# Designing a nanobody against a Hymenochaetales ABM domain protein

A phenylalanine on one helix is the landmark of this site on the target, an ABM domain-containing protein from Hymenochaetales. The surrounding surface includes a second phenylalanine, a strand bearing leucine and tyrosine, and a loop rich in glycine. All structures and binding outcomes here come from computation rather than measurement.

Target sequence: MASTPDAFSNKVILVAQVSAKPGKGDDLQRYLTAIHKFSNSDGEPGCLTFRTSRSGDKFVVFEEYADKAAVAKHFEGEQFKAFVAAAPEIAEGGPTLAYYEEFTSA

Starting nanobody: EVQLVESGGGLVQAGGSLRLSCVASGISIADYIIAWYRQPPGNERDWVATIILDVPISADSVKGRFTVSRDNAKNTLYLQMNSLEPEDTATYYCWDWRHNIWGQGTLVTVSS

Modelled complex:
């Protein structure tokens, strides 16, 4: 008798990395904080995790979305667009973005 | 060496259309984020539109009128501008997010 696993995941793990221009670290943090606040609110229910971290002028954001549609919704957010608009003035280029598949103890 | 070259600007009457091109070399636009910005005369540079992970996004001021697209085979990013208004007059630039490289820009002038 063959068993068929029913479990699958549409979740998207996204790791973003960005560095601030010299003297712009606090400005970059302010933009990421605005995104963090919105993405962890009821306004973005498809964002399951949004964790921001900083080391000097380097920033890493760990993100989890319910599916690809939720990722697209996140990029359409007003706080994210505000960051995109400011990026040339405050960041050493835009963020790098990498997809990951979650694995667990289960 | 990464280079971006914008083209397609010119003089157009209000209500008209233009299509801008940003040709990239030294990178594949399929792998990198290239965005459209513009600088109106005497004003600061504004973001216009980009594609992130196959998701087109645009500034509210141009939403519904401007469409960003790309042709990976030609390594070219496009900006289709419809229903142009005098307030759209600007030099339009593309910007490579990863390498922080700007093109030289292409001037769009919209007359009434």
């Amino acid at each position: 008798m063959a068993s068929t696993p029913d479990a699958f995941s549409n979740k998207v793990i996204l790791v973003a990395q960005v560095s601030a221009k010299p003297g712009k670290g606090d400005d970059l943090q302010r933009y990421l904080t605005a995104i963090h606040k919105f993405s962890n609110s009821d306004g973005e229910p498809g964002c399951l995790t949004f964790r921001t971290s900083r080391s000097g002028d380097k920033f890493v954001v760990f993100e989890e979305y319910a599916d690809k549609a939720a990722v697209a919704k996140h990029f359409e957010g007003e706080q994210f667009k505000a960051f995109v608009a400011a990026a040339p003035e405050i960041a050493e280029g835009g963020p790098t973005l990498a997809y990951y598949e979650e694995f667990t103890s289960a | 060496e990464v280079q971006l070259v914008e083209s397609g600007g010119g003089l157009v009457q209000a209500g008209g259309s233009l299509r801008l091109s940003c040709v990239a070399s030294g990178i594949s636009i399929a792998d990198y984020i290239i965005a459209w910005y513009r600088q109106p005369p005497g004003n600061e540079r504004d973001w216009v539109a980009t594609i992130i992970l196959d998701v087109p996004i645009s500034a509210d001021s141009v939403k519904g009128r401007f469409t960003v697209s790309r042709d990976n085979a030609k390594n070219t990013l496009y900006l289709q501008m419809n229903s142009l208004e005098p307030e759209d007059t600007a030099t339009y630039y593309c910007w490579d997010w990863r390498h922080n490289i700007w093109g030289q820009g292409t001037l769009v002038t919209v007359s009434s």

Residues are numbered sequentially along each chain, without an antibody numbering scheme. Initially, the binder's CDR2 lies against target F75 and F80, its CDR3 meets the target's G93–P95 loop, and its framework covers helical residues from target K81 to P88. Every mutation is in the binder, and each mutant is built on and compared with the template, the best design so far.

Mutant 1. With I52L and S58K, predicted binding is essentially unchanged. In CDR2, leucine covers target F75 and F80 as isoleucine does, a conservative exchange of hydrophobic side chains. Position 58 keeps its hydrogen bond to target K81, which uses the binder's backbone, while binder I57 loses target E76. The starting design remains the template.

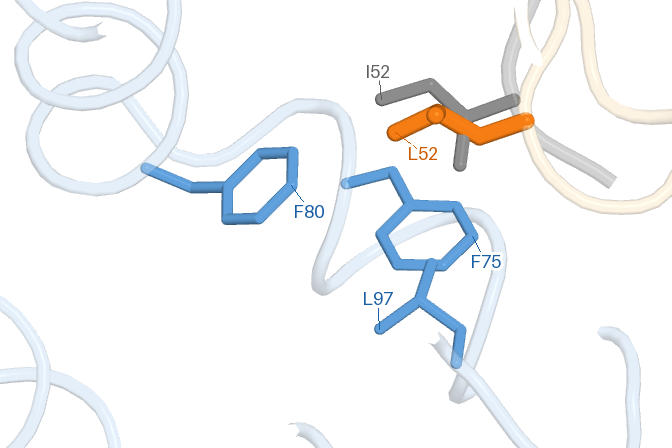
I52L beside target F75, F80 and L97, with the old side chain in gray, the new one in orange and target residues in blue. Each close-up shows one of several predicted models, with close polar atoms joined by dashes; only those that persist from model to model count as bonds in the text.

Mutant 2. I52D, V55L and S58A together make predicted binding much weaker. D52 gives up F80 and only grazes F75 on the target, probably because a carboxylate suits these nonpolar rings poorly. L55 keeps target F75 but loses A72, and position 58 loses its hydrogen bond, so the cost may be shared.

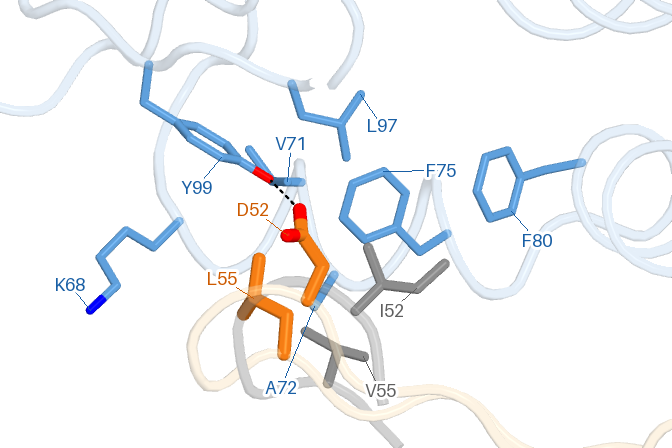
V55L and I52D near target A72, F75, F80, L97 and Y99.

Mutant 3. The pair I52Q and S58L comes out far behind in the prediction. Polar Q52 retains target F75 but not F80, and L58 no longer bonds to target K81. Binder L53, V55 and I57 each shed a contact too, suggesting that CDR2 as a whole sits less snugly.

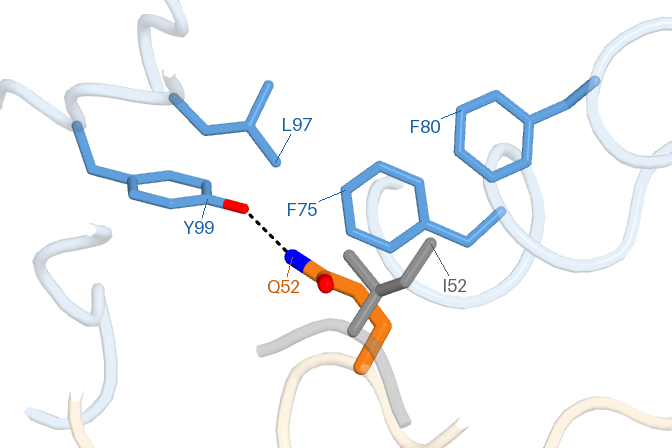
I52Q with target F75, F80, L97 and Y99.

Mutant 4. Combining I33F, L53G and R98H leaves the prediction about level. Glycine gives up leucine's contacts with target F75, L97 and Y99, but the larger F33 in CDR1 reaches target P95 and L97. In CDR3, H98 trades target T96 for G94 and a hydrogen bond to the P95 backbone. Gains may offset losses, and the template stays.

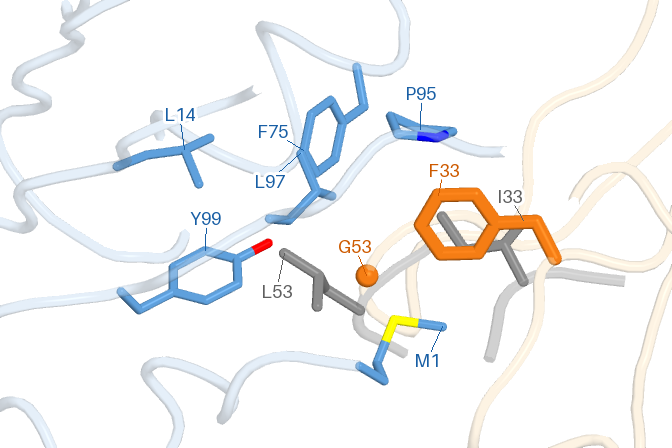
L53G and I33F near target F75, P95, L97 and Y99.

Mutant 5. L53V, W97R and N100S are expected to reduce affinity sharply. V53 keeps target Y99 and finds T4, but loses F75 and L97. R97 makes backbone hydrogen bonds with target G93 and G94 yet loses V84, while S100 scarcely reaches G93. The lost hydrophobic contact plausibly outweighs the extra bond.

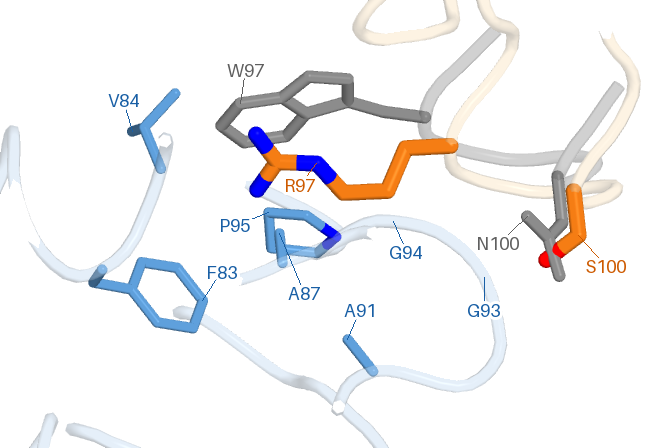
W97R and N100S near target V84, G93, G94 and P95.

Mutant 6. The mutant carrying I57W, W97S and R98Y underperforms badly in silico. The binder shifts: W57 lies against target A87, P88 and P95 instead of F75, E76 and F80. Small S97 loses tryptophan's hold on the target loop, and Y98 ends up by target P5 and Y99. Redistributing this much bulk seems incompatible with the original fit.

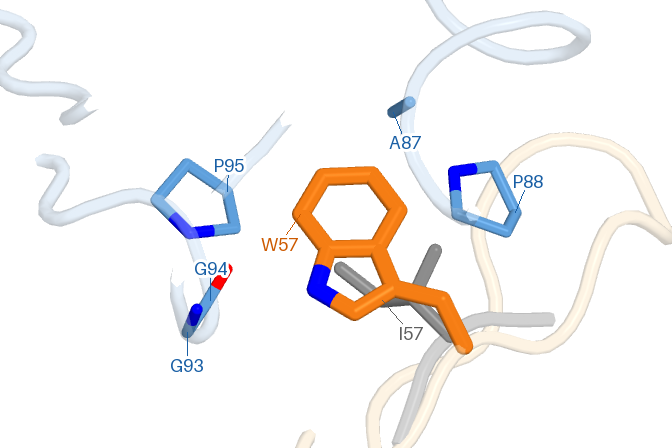
I57W near target A87, P88 and P95, with the old binder laid onto the new pose.

Mutant 7. With I57F, S58F and W95G, predicted binding is far weaker. No reliable binding geometry emerges, so new contacts cannot explain the result. Two rings may crowd CDR2 against the target helix, while glycine removes the CDR3 tryptophan that covers target A87, P88 and G93.

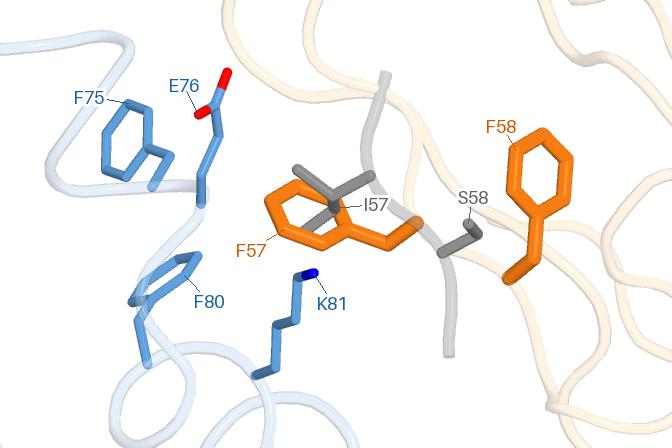
I57F and S58F with target F75, E76, F80 and K81.

Mutant 8. I57K and S58R fall far behind in the prediction. Again the binder's placement is uncertain. The mutations replace a hydrophobic partner of target F75 and F80 and add two positive charges near target K81. Since lysine at 58 is tolerated in mutant 1, position 57 is the likelier problem.

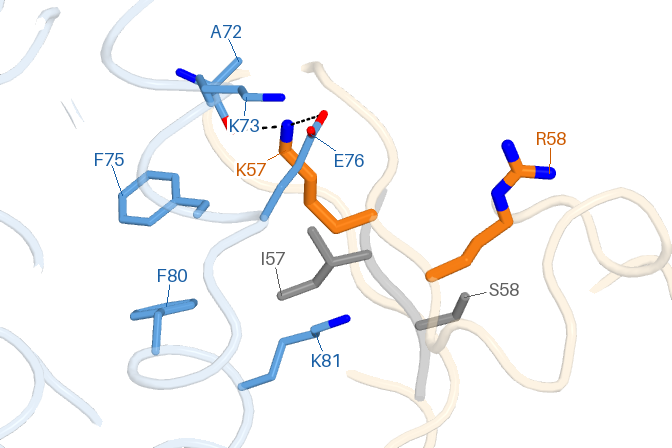
I57K and S58R with target F75, E76, F80 and K81.

Mutant 9. I52Y, L53T and N100D are expected to enhance affinity. Tyrosine keeps target F75 and F80 and extends to P95 and L97, its broad ring spanning helix, loop and strand. T53 loses target F75 but hydrogen-bonds to Y99, and D100 trades target G93 for a salt bridge with K21. Binder I33, Y37 and T50 gain contacts, although W97 loses target V84 and its backbone bond to G94. No mutation can be credited alone, and all three enter the template.

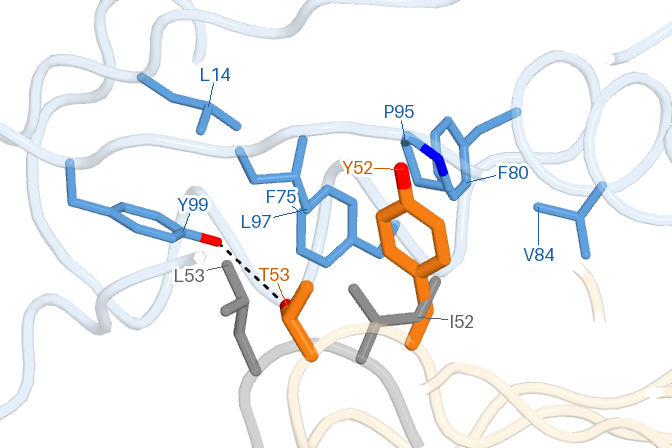
I52Y and L53T among target F75, F80, P95, L97 and Y99.

Mutant 10. After W97M and R98K, predicted binding is weaker. In the template, W97 spreads across target F83, A87, A91, G94 and P95; slimmer methionine keeps only the last two. K98 loses arginine's hydrogen bonds to the target's G93 and P95 backbone. The recent gains at binder I33, Y37 and T50 also disappear.

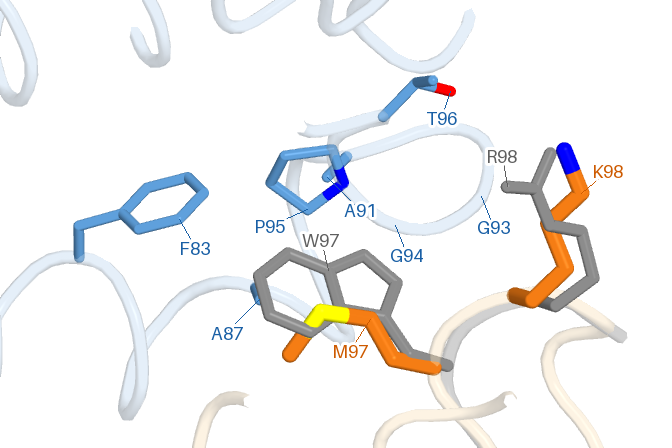
W97M and R98K near target F83, A87, A91 and G93–P95.

Mutant 11. Y52L, W97M and D100N underperform the template in silico. L52 retreats to target F75 and F80, M97 holds only target G94, and neutral N100 cannot form the salt bridge with target K21. Less aromatic surface and a missing charge pair could both contribute.

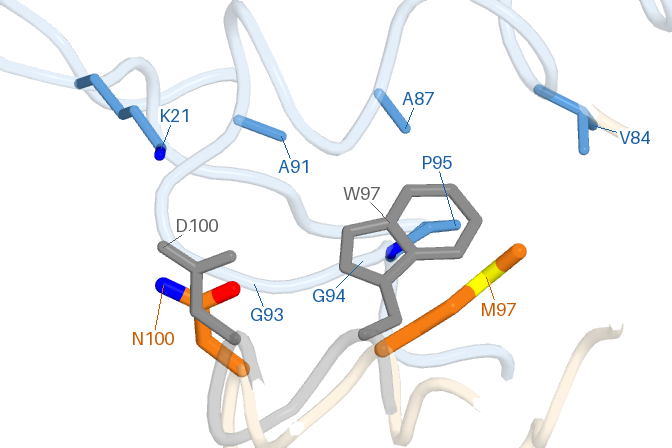
W97M and D100N near target K21, A87, A91, G94 and P95.

Mutant 12. For Y52T, T53N and R98Q, the expected drop in affinity is large. Short T52 reaches only target F75, abandoning F80, P95 and L97. N53 touches target F75 and Y99 without threonine's hydrogen bond, and Q98 keeps only the bond to target P95. As in mutants 2 and 3, a polar residue at 52 that misses F80 accompanies a steep predicted loss.

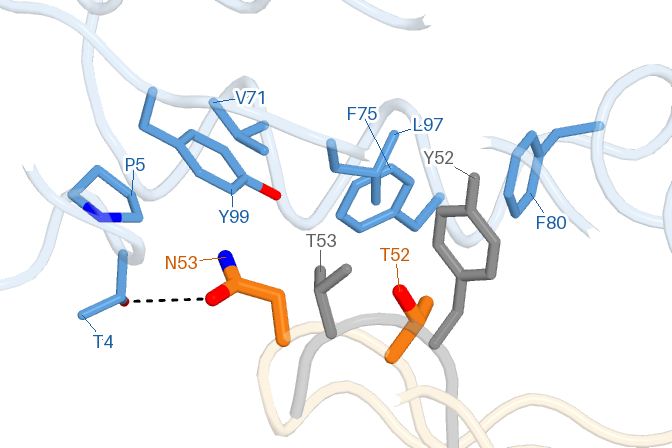
Y52T and T53N near target F75, F80, L97 and Y99.

Mutant 13. T53D with R98K comes out ahead in the prediction. D53 preserves the hydrogen bond to target Y99, whose hydroxyl is a good partner for a carboxylate, and rests against F75, L97 and Y99. K98 gives up arginine's bonds to the target loop. The contacts thus point to D53, though it is not tested alone. Both mutations join the template.

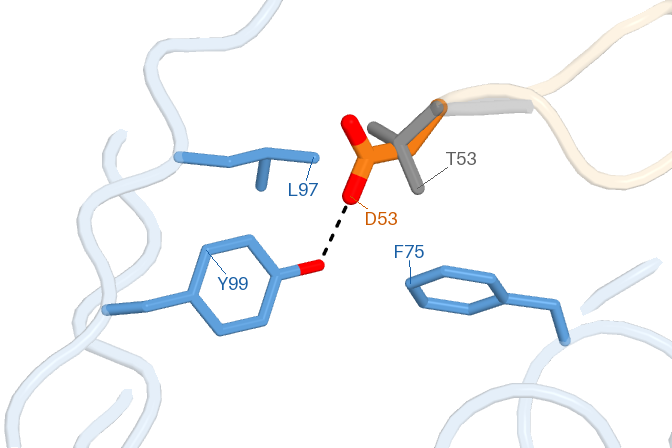
T53D with target F75, L97 and Y99.

Mutant 14. I33V, V55D and D100F leave predicted binding much weaker. The binder adopts another pose, with V33 off target P95 and D55 pairing with target K68 instead of covering A72 and F75. F100 exchanges the salt bridge to target K21 for contacts around P88 and G93. These new interactions apparently cannot make up for the old arrangement.

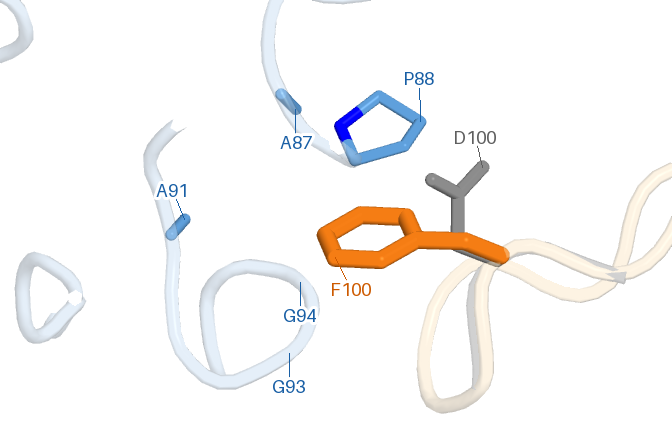
D100F near target A87, P88, A91, G93 and G94, with the old binder laid onto the new pose.

Mutant 15. I57V plus S58K is expected to reduce affinity. Valine, one carbon shorter, keeps target F75 and E76 but loses F80, K81 and V84. K58 loses the backbone bond to target K81, and binder D53 slips off F75. Because K58 keeps that bond in mutant 1, the shortening at 57 is the stronger suspect.

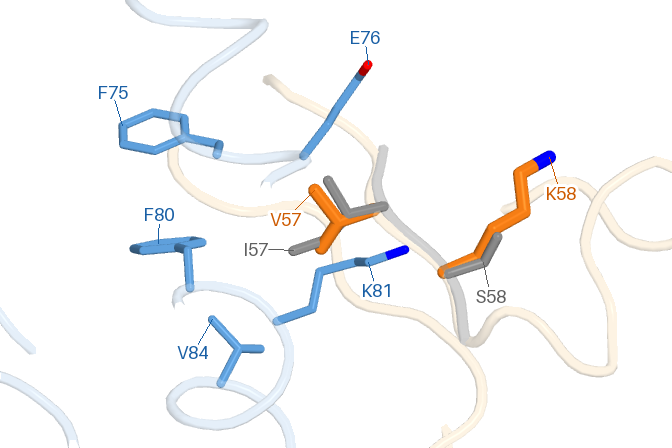
I57V and S58K with target F75, E76, F80, K81 and V84.

Mutant 16. The combination of I33F, Y52F and D100E comes out behind in the prediction. F33 adds target L97, and E100 keeps the K21 salt bridge while bonding to the target's G93 backbone. However, F52, binder T50 and binder I57 all lose target V84, and D53 loses F75. Looser CDR2 contact may be responsible, but the effect of removing tyrosine's hydroxyl is not isolated.

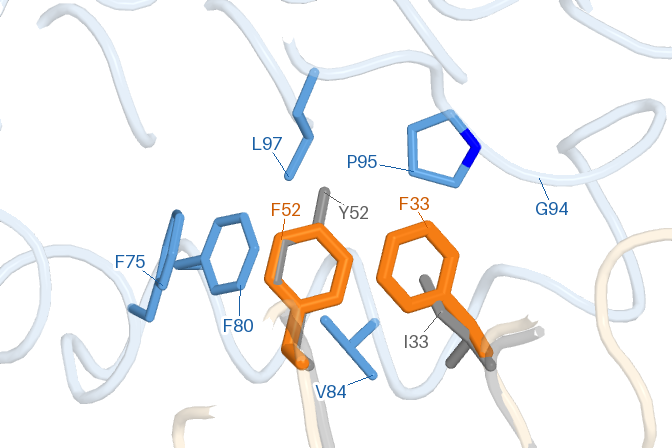
Y52F and I33F near target F75, F80, V84, P95 and L97.

The best design is mutant 13, which differs from the start by I52Y, L53D, R98K and N100D. Its predicted binding is far stronger than the starting nanobody's, and its interface is modelled with confidence.

Final nanobody: EVQLVESGGGLVQAGGSLRLSCVASGISIADYIIAWYRQPPGNERDWVATIYDDVPISADSVKGRFTVSRDNAKNTLYLQMNSLEPEDTATYYCWDWKHDIWGQGTLVTVSS

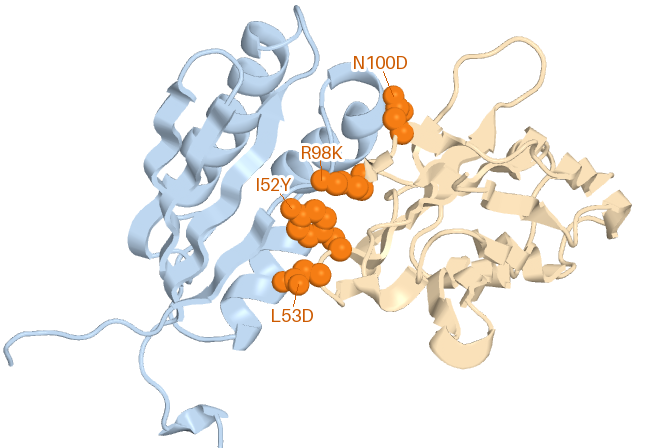
The final complex, with the target in pale blue, the binder in pale orange and side chains that differ from the start as orange spheres.

The predictions favor broad nonpolar coverage of target F75, F80 and V84, supplied by tyrosine at binder position 52 and isoleucine at 57, with valine at 55 beside target A72. They favor tryptophans at binder 95 and 97 across target A87, P88 and the adjoining loop, alongside the unchanged framework residues Y37, W47 and W102. Polar groups fit where they have partners: aspartate at 53 for target Y99, aspartate at 100 for target K21, and the backbone at 58 and framework D60 for target K81. Binder position 98 seems more permissive.

The predictions disfavor small or flexible polar residues at binder 52, a charge at 55, and every replacement tried at 57, 95 or 97. Since all mutations come in combination, these preferences remain inferences about individual positions.